# A nanobody against a helical surface of a DUF7768 protein

The nanobody described here covers a helical surface of a DUF7768 domain-containing protein from Eubacteriales. The surface is rich in charge, with arginines and acidic residues interspersed among aliphatic side chains and a tyrosine. All structures and effects are computed predictions, and none has been confirmed by experiment.

Target sequence: MIYICSPYAGNTEDNTAFARQACGYAIRQGAVPLAPHLLYPQILNDSVPEEREIGIRLGLDILERCEELWICGDRMSAGMKRETAYAKARGIPVRRIPVCEIMGNQTVQELGKGIREGLETSQSHQKNVQLGM

Starting nanobody: QVQLVESGGGLVQAGGSLRLSCAASGSTITTYDMGWYRQAPGKQRELVAVIYANIVIDYADSVEGRSTISSDNAKNTVYLQLSSLKPEDTAVYYCNANDAKRLNYLGRKHYWGQGTQVTVSS

Backbone model:
């Protein structure tokens, strides 16, 4: 299992969409991605101190069970710094995955171009939404 | 199982500094999330700072940049350095230990000290 480390706070809509793309990248690499920030903000309120504490502990417990942490994208939020610090202290391998690998030019080209657009994305690019939340 | 004793509180003028200490016994602090909380009269207890799993630190916004939580694992003691103190920092400060490795987060045991009074005069 691979821990997906990416931003959440701030522009949550854009950050959530990016996290889904990072999970898609991990699946294409043959990994099993875990992104707690795609799940727990739907259940826990970070503005409630006790729920924030629970959310942090849940994330660290999941990370402890992961084989690697992937720093996804070019930004490092406060939450990402905490997770990365934990991984390093626990001897969990840390890898950075740049935005260009996550977004992939071929995927955009397949979705938006020519006579083969729907077919080149394995005819299921819209169906990937059914695997989400 | 773990016992916690706070010290280092007192009366200080605004802009001053204090170092709070939390001596633990009965268990090793490295097995807990160790933290400092405070409660002003008539208010609910609030987080000040916490060390999760002896590694990851989080601060309340109200003390960010004015506080430092640290541990001395050999002395089994956690510290809270407060600086640039304001009258609104006046409270009883409590040390807390919470089980860092339990999967049952709702049933996790909190251990509290007796508290130490910090009073900041204007």
């Amino acid at each position: 299992m691979i821990y997906i480390c990416s931003p959440y706070a701030g522009n949550t809509e854009d950050n959530t969409a990016f996290a889904r793309q990072a999970c898609g990248y991990a699946i294409r690499q043959g990994a099993v991605p875990l992104a707690p920030h795609l799940l727990y903000p739907q259940i826990l309120n970070d503005s409630v101190p006790e729920e924030r504490e629970i959310g942090i502990r849940l994330g660290l417990d999941i990370l402890e069970r992961c084989e690697e942490l992937w720093i996804c994208g070019d930004r490092m939020s406060a939450g990402m710094k905490r997770e990365t610090a934990y991984a390093k202290a626990r001897g969990i391998p840390v890898r950075r995955i740049p935005v260009c690998e996550i977004m992939g030019n071929q995927t955009v080209q397949e979705l938006g171009k020519g006579i083969r657009e729907g077919l080149e994305t394995s005819q299921s690019h819209q169906k990937n939404v059914q695997l989400g939340m | 199982q773990v016992q916690l004793v706070e010290s280092g509180g007192g009366l200080v003028q605004a802009g001053g500094s204090l170092r709070l200490s939390c001596a633990a016994s009965g268990s090793t602090i490295t097995t807990y999330d160790m933290g400092w909380y405070r409660q002003a009269p008539g208010k609910q207890r609030e987080l000040v700072a916490v060390i999760y799993a002896n590694i990851v630190i989080d601060y309340a916004d109200s003390v960010e940049g004015r506080s430092t939580i640290s541990s001395d694992n050999a002395k089994n003691t956690v510290y809270l350095q407060l600086s640039s103190l304001k009258p609104e920092d006046t409270a009883v400060y409590y040390c807390n230990a919470n089980d860092a490795k339990r999967l049952n987060y709702l049933g996790r045991k909190h251990y509290w000290g007796q508290g130490t009074q910090v009073t900041v005069s204007s």

Residues are numbered sequentially along each chain, without an antibody numbering scheme. In the starting model, the binder's CDR2 loop sets Tyr52, Ile55 and Val56 against the helices, while its Asp58 forms salt bridges with target Arg52 and Arg82. Asp33 of CDR1 pairs with target Arg57, and framework Tyr37 hydrogen-bonds to target Glu53. From CDR3, Tyr105 and Arg108 both approach target Arg57. Each trial makes one change to the working design, meaning the best design so far.

## Trial 1: A100V

Here is what A100V does to this binder: it leaves predicted affinity essentially unchanged. Ala100 in CDR3 has no stable contact, whereas the larger valine reaches target Arg57. The added packing brings no evident benefit in this design, and the change is not kept.

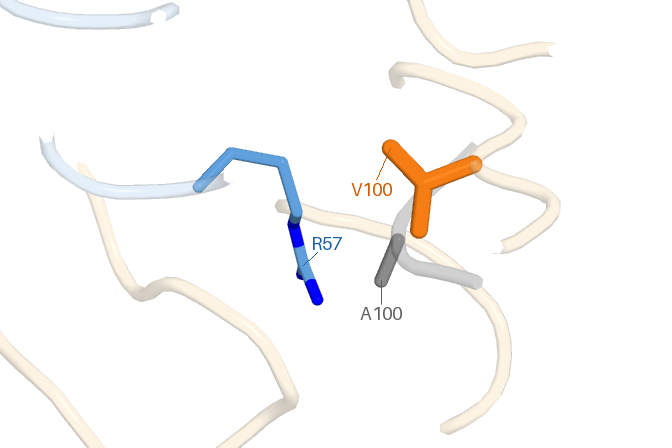
The A100V site with target Arg57, showing the old side chain in gray, the new one in orange and the target residue in blue. These views use one predicted model apiece and draw its polar contacts as dashes; the text counts only contacts that most of the models share.

## Trial 2: R102H

The modelled complex with the binder bearing R102H is likely no tighter or looser than with the working design. Arg102 in CDR3 only grazes target Asp61, and histidine similarly brushes target Arg57 and Leu58. Binder Tyr105 also loses its packing and hydrogen bond, which suggests that these contribute little. Arg102 stays.

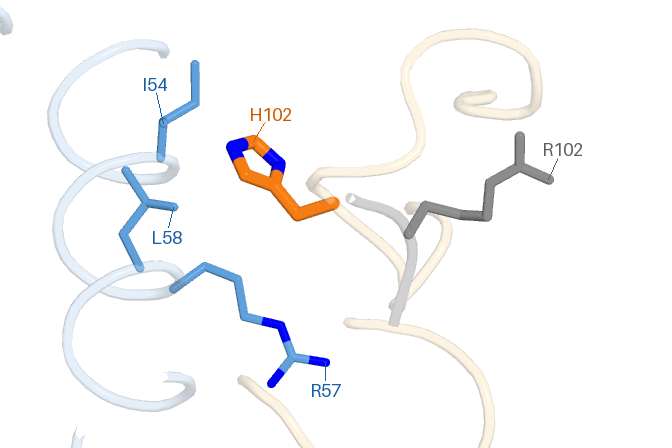
R102H beside target Ile54, Arg57 and Leu58, with the old binder superposed on the new pose.

## Trial 3: V56W

Swap in V56W and the nanobody ends up a far weaker binder in the prediction. Val56 in CDR2 nestles against target Leu60, Arg82 and Tyr86. With tryptophan, the binder cannot be placed reliably, so its new contacts are unknown. The indole is plausibly too large for the space that valine fills, and Val56 is retained.

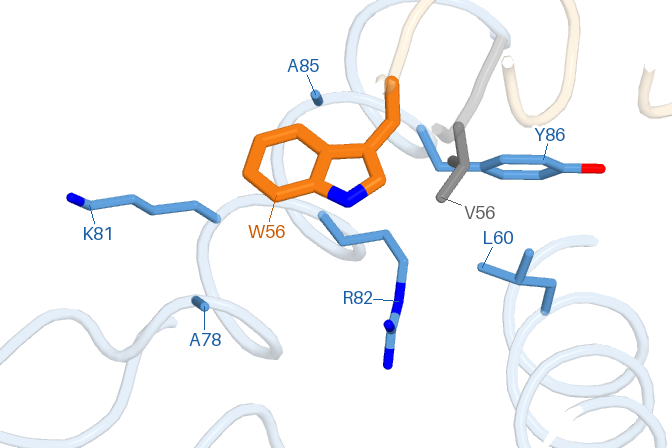
V56W among target residues including Leu60, Arg82, Ala85 and Tyr86.

## Trial 4: L103V

L103V is expected to leave binding as it is. Neither leucine nor valine at this CDR3 position makes a lasting contact with the target, so shortening the side chain presumably removes nothing that the interface uses. The working design keeps Leu103.

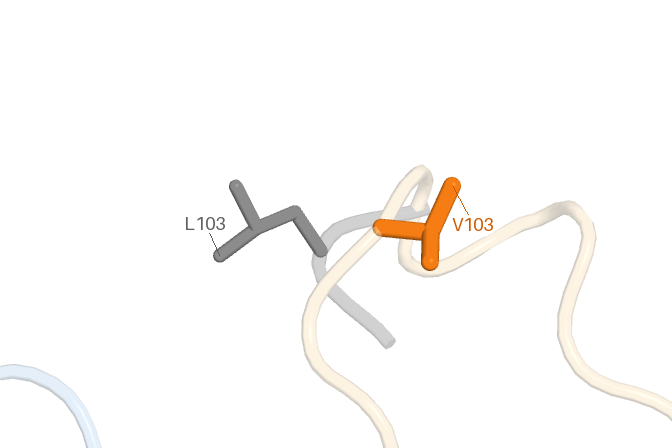
L103V with the old binder superposed on the new pose and no target residue near enough to draw.

## Trial 5: Y105F

The predicted effect of Y105F is to keep affinity about the same. Tyr105 in CDR3 lies against target Arg57 and Leu58 and hydrogen-bonds to target Asp61. Phenylalanine lacks the hydroxyl and rests on target Ile54 instead. Either the new packing compensates or the old contacts matter little, as trial 2 implies. The change is set aside.

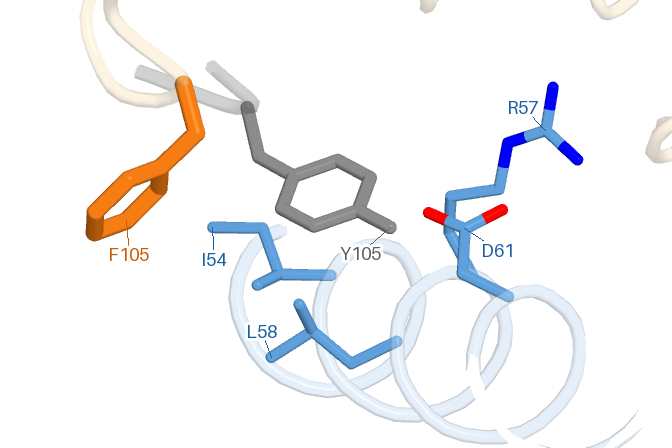
Y105F with target Ile54, Arg57, Leu58 and Asp61.

## Trial 6: A100H

With A100H, the computed complex is likely about as tight as that of the working design. Histidine, like valine, extends from CDR3 to target Arg57, where alanine has no steady hold. Binder Tyr105 meanwhile lets go of target Arg57, Leu58 and Asp61, again at no apparent net cost. Ala100 remains.

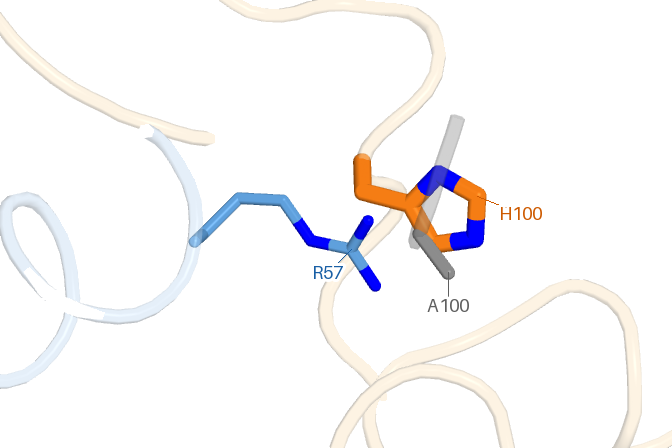
A100H next to target Arg57.

## Trial 7: I55T

Swapping in I55T gives a binder predicted to be weaker. Ile55 in CDR2 rests against target Tyr86, Ala89 and Arg90, whose ring, methyl group and aliphatic stalk offer a nonpolar surface. Threonine is smaller and polar and probably covers this patch less well, although the variant yields no dependable pose to confirm it. Ile55 is kept.

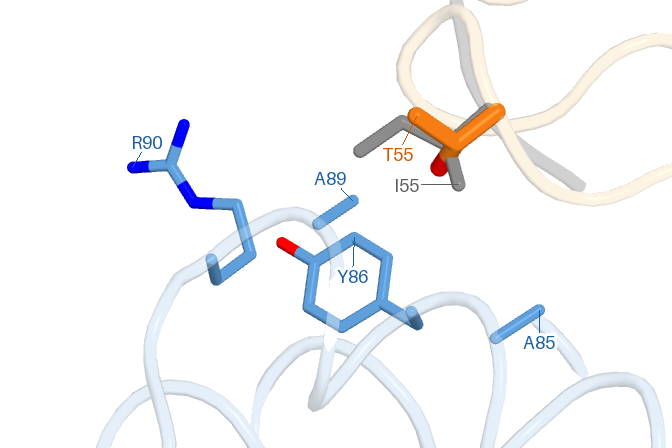
I55T with target Ala85, Tyr86, Ala89 and Arg90.

## Trial 8: Y105R

Y105R is expected to make little difference to binding. Arginine could in principle pair with a nearby acidic residue, but it finds no stable partner, and the tyrosine's contacts with target Arg57, Leu58 and Asp61 disappear. This adds to the evidence that the CDR3 side chain is dispensable. The change is not adopted.

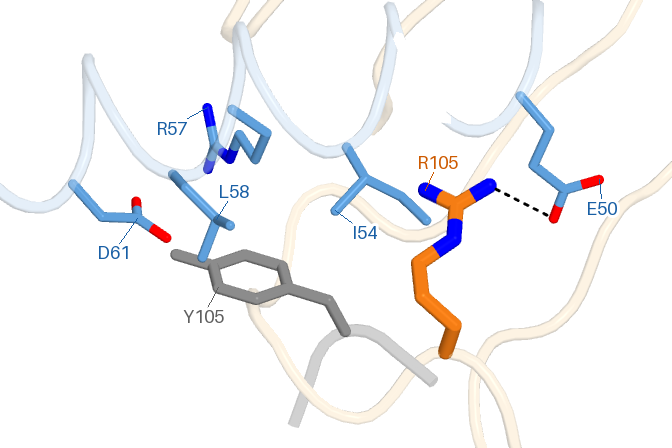
Y105R with target Glu50, Ile54, Arg57, Leu58 and Asp61.

## Trial 9: A53S

Here is what A53S does to the nanobody: it raises predicted affinity. Ala53 in CDR2 makes only glancing contact with target Tyr86. Serine adds a hydroxyl that hydrogen-bonds to target Arg57, and the neighbouring binder Tyr52 gains packing against target Leu60. A small polar group seems to suit this site because it engages the arginine with little extra bulk. A53S enters the working design.

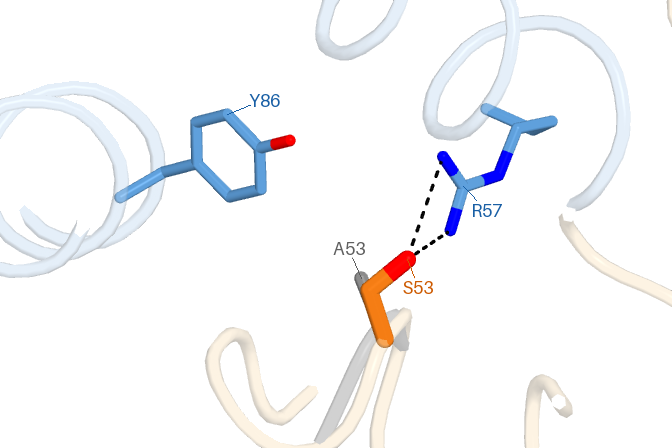
A53S with target Arg57 and Tyr86.

## Trial 10: Y105V

The complex bearing Y105V is predicted to be about as tight as that of the working design, which now includes Ser53. In this background, Tyr105 of CDR3 leans only on target Arg57. Valine preserves that contact and adds target Ile54, but the extra nonpolar contact appears to count for little. Tyr105 stays.

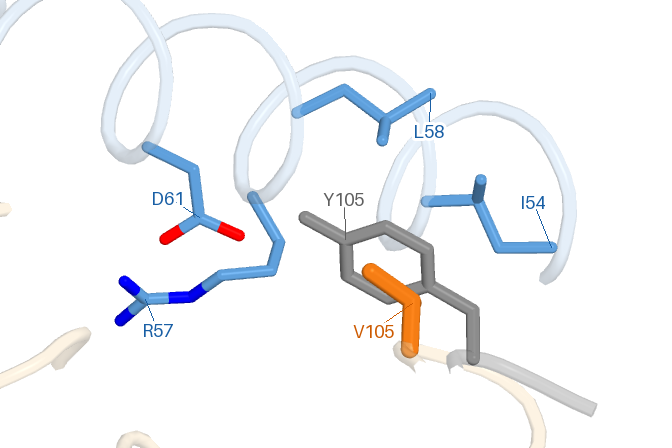
Y105V with target Ile54, Arg57, Leu58 and Asp61.

## Trial 11: Y105G

Swap in Y105G and the modelled nanobody binds much like the working design. Glycine removes the side chain altogether, and with it the packing against target Arg57. Since aromatic, charged, branched and absent side chains all fare alike, binder position 105 probably carries little of the interface. The working design is unchanged.

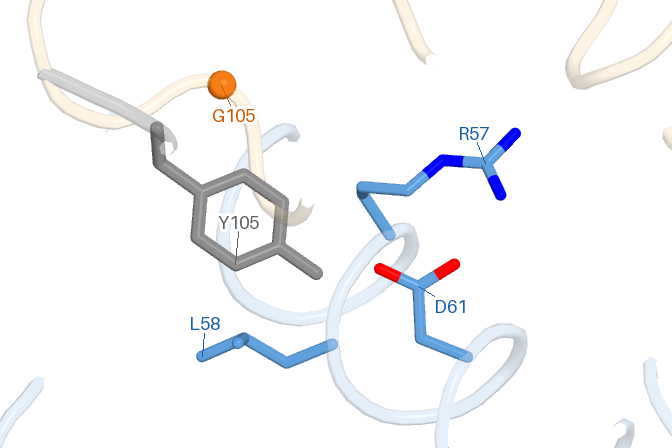
Y105G with target Arg57, Leu58 and Asp61.

## Trial 12: D58Y

D58Y is expected to improve binding greatly. Asp58 in CDR2 forms salt bridges with target Arg52 and Arg82 and touches target Ile56. Tyrosine gives up both bridges and lies against Arg52 and Ile56. Exposed ion pairs often repay little more than the cost of shedding water, so a broad ring over these side chains may be worth more.

The interface also adjusts elsewhere. Framework Leu47 gains packing and a backbone hydrogen bond with target Glu50, while binder Tyr37 loses its bond to target Glu53 and binder Val56 leaves target Leu60. Binder Asp33 comes close to the similarly charged Glu53. The benefit may therefore reflect the new framework contact as well as the ring. D58Y is carried forward with A53S.

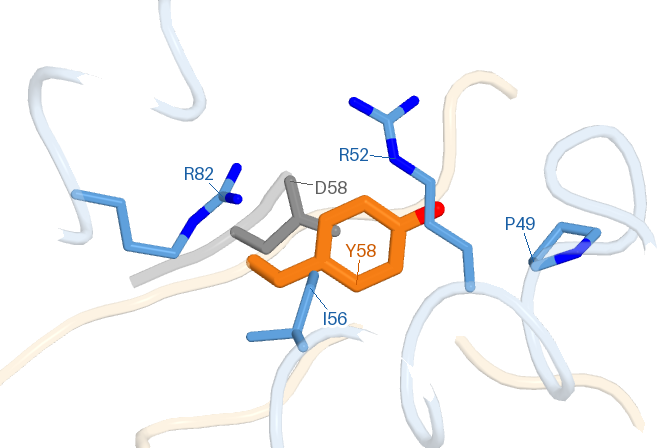
D58Y with target Pro49, Arg52, Ile56 and Arg82.

## Trial 13: R108E

The effect of R108E on this binder is to lower predicted affinity. In the working design, Arg108 of CDR3 lies against target Arg57, despite their shared charge, and forms a salt bridge with target Asp61. Glutamate might seem a better partner for Arg57, yet it holds neither residue. The contacts of binder Leu47 with target Glu50 also vanish, while binder Tyr37 and Val56 regain target Glu53 and Leu60, respectively. Losing the arginine's contacts plausibly outweighs any relief from repulsion, and Arg108 is retained.

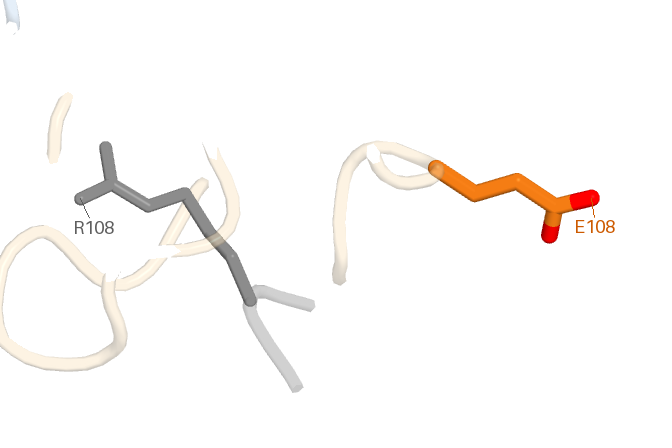
R108E with the old binder superposed on the new pose and no target residue within drawing range.

## Trial 14: R108K

The modelled complex with R108K is likely looser than with the working design. Lysine preserves the positive charge but sustains neither the salt bridge to target Asp61 nor the packing against target Arg57. Taken with the glutamate result, this suggests that the position depends on the reach and flat guanidinium group of arginine, and that charge alone is insufficient. Arg108 again stays.

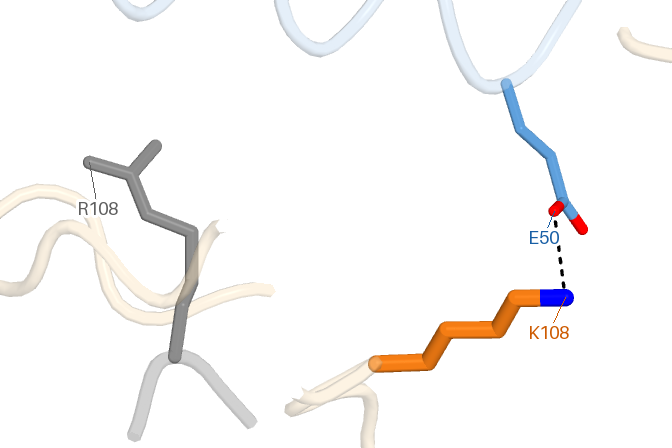
R108K and target Glu50, with the old binder superposed on the new pose.

## Trial 15: V56A

With V56A swapped in, the nanobody is predicted to be a much weaker binder. Val56 in CDR2 now sits against target Arg82, Ala85 and Tyr86, of which alanine keeps only Tyr86. The binder shifts: its Tyr52 reaches target Arg82 and Tyr86, its Tyr58 meets target Lys81, and its Leu47 leaves target Glu50. Since tryptophan also fares badly, the site appears to need a side chain of intermediate size. Val56 is kept.

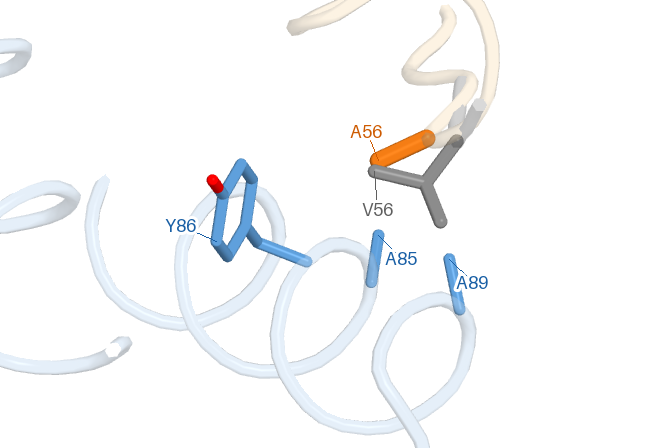
V56A with target Ala85, Tyr86 and Ala89, the old binder superposed on the new pose.

## Trial 16: Y52S

Y52S is expected to weaken binding severely. Tyr52 in CDR2 spans target Glu53, Ile56, Arg57 and Leu60 and hydrogen-bonds to the backbone of Glu53. Serine offers only a hydrogen bond to Arg57, and the binder moves. Its Ser53 loses the bond to that arginine and its Leu47 parts from target Glu50, while new contacts from binder Tyr37 and Ile57 fail to compensate. The ring probably anchors the loop along the helix, and Tyr52 remains.

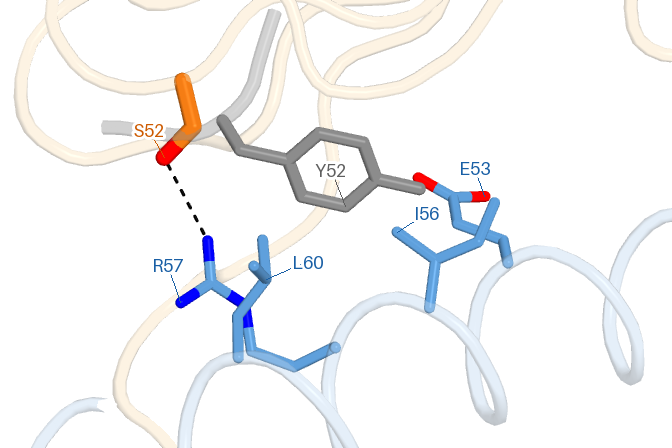
Y52S with target Glu53, Ile56, Arg57 and Leu60.

## Trial 17: A100V

Here is what A100V does to the binder carrying Ser53 and Tyr58: it raises predicted affinity. Ala100 in CDR3 only skims target Arg57 and Asp61, whereas valine packs against Arg57. The same contact brings no gain in trial 1, so it does not by itself explain the difference. Possibly the intervening changes position the arginine to benefit from a nonpolar neighbour. A100V joins the working design.

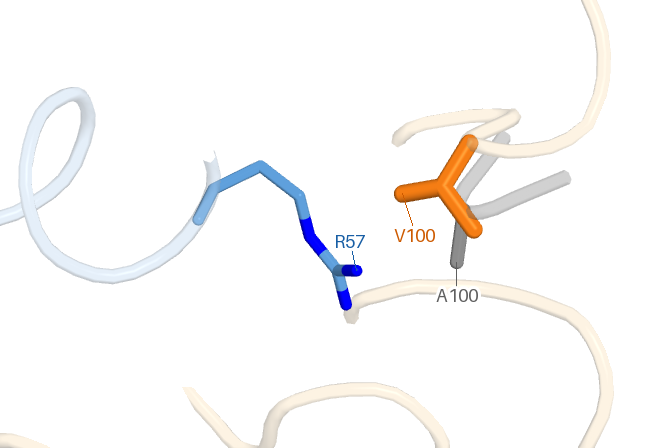
A100V beside target Arg57.

## The design with A53S, D58Y and A100V

The best design overall combines A53S, D58Y and A100V. It is predicted to bind far better than the starting nanobody, and its interface is modelled with confidence.

Final nanobody: QVQLVESGGGLVQAGGSLRLSCAASGSTITTYDMGWYRQAPGKQRELVAVIYSNIVIYYADSVEGRSTISSDNAKNTVYLQLSSLKPEDTAVYYCNANDVKRLNYLGRKHYWGQGTQVTVSS

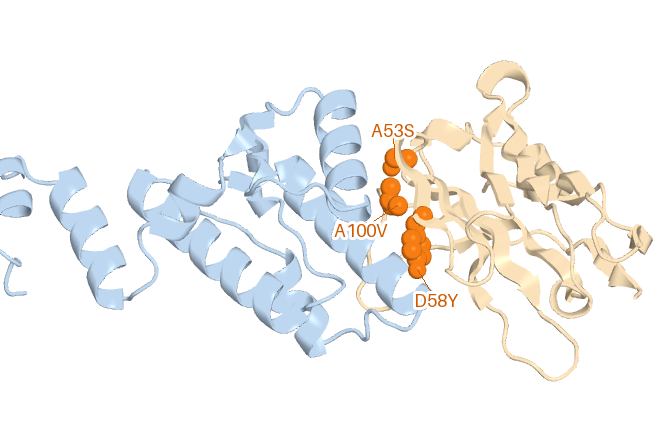
The whole final complex, with the target in pale blue, the binder in pale orange and the side chains changed by A53S, D58Y and A100V as orange spheres.

Against this target, the predictions favor an interface carried mainly by CDR2. They favor tyrosine at binder position 52, spread across target Glu53, Ile56, Arg57 and Leu60, and another at 58, over target Arg52, Glu53 and Ile56. Around target Tyr86, they prefer branched nonpolar residues, Ile55 and Val56. Framework Leu47 and Ala60 extend the footprint to target Pro49, although neither is tested directly.

Target Arg57 appears best served by several kinds of partner: a salt bridge from binder Asp33, a small hydroxyl at position 53 and compact packing at position 100. Beside it, the predictions favor arginine at binder position 108 to reach target Asp61.

They disfavor a much larger or smaller side chain at binder position 56, a small polar one at 52 or 55, and lysine or glutamate at 108. The changes tried at 102, 103 and 105 make little predicted difference, even where they create or remove visible contacts.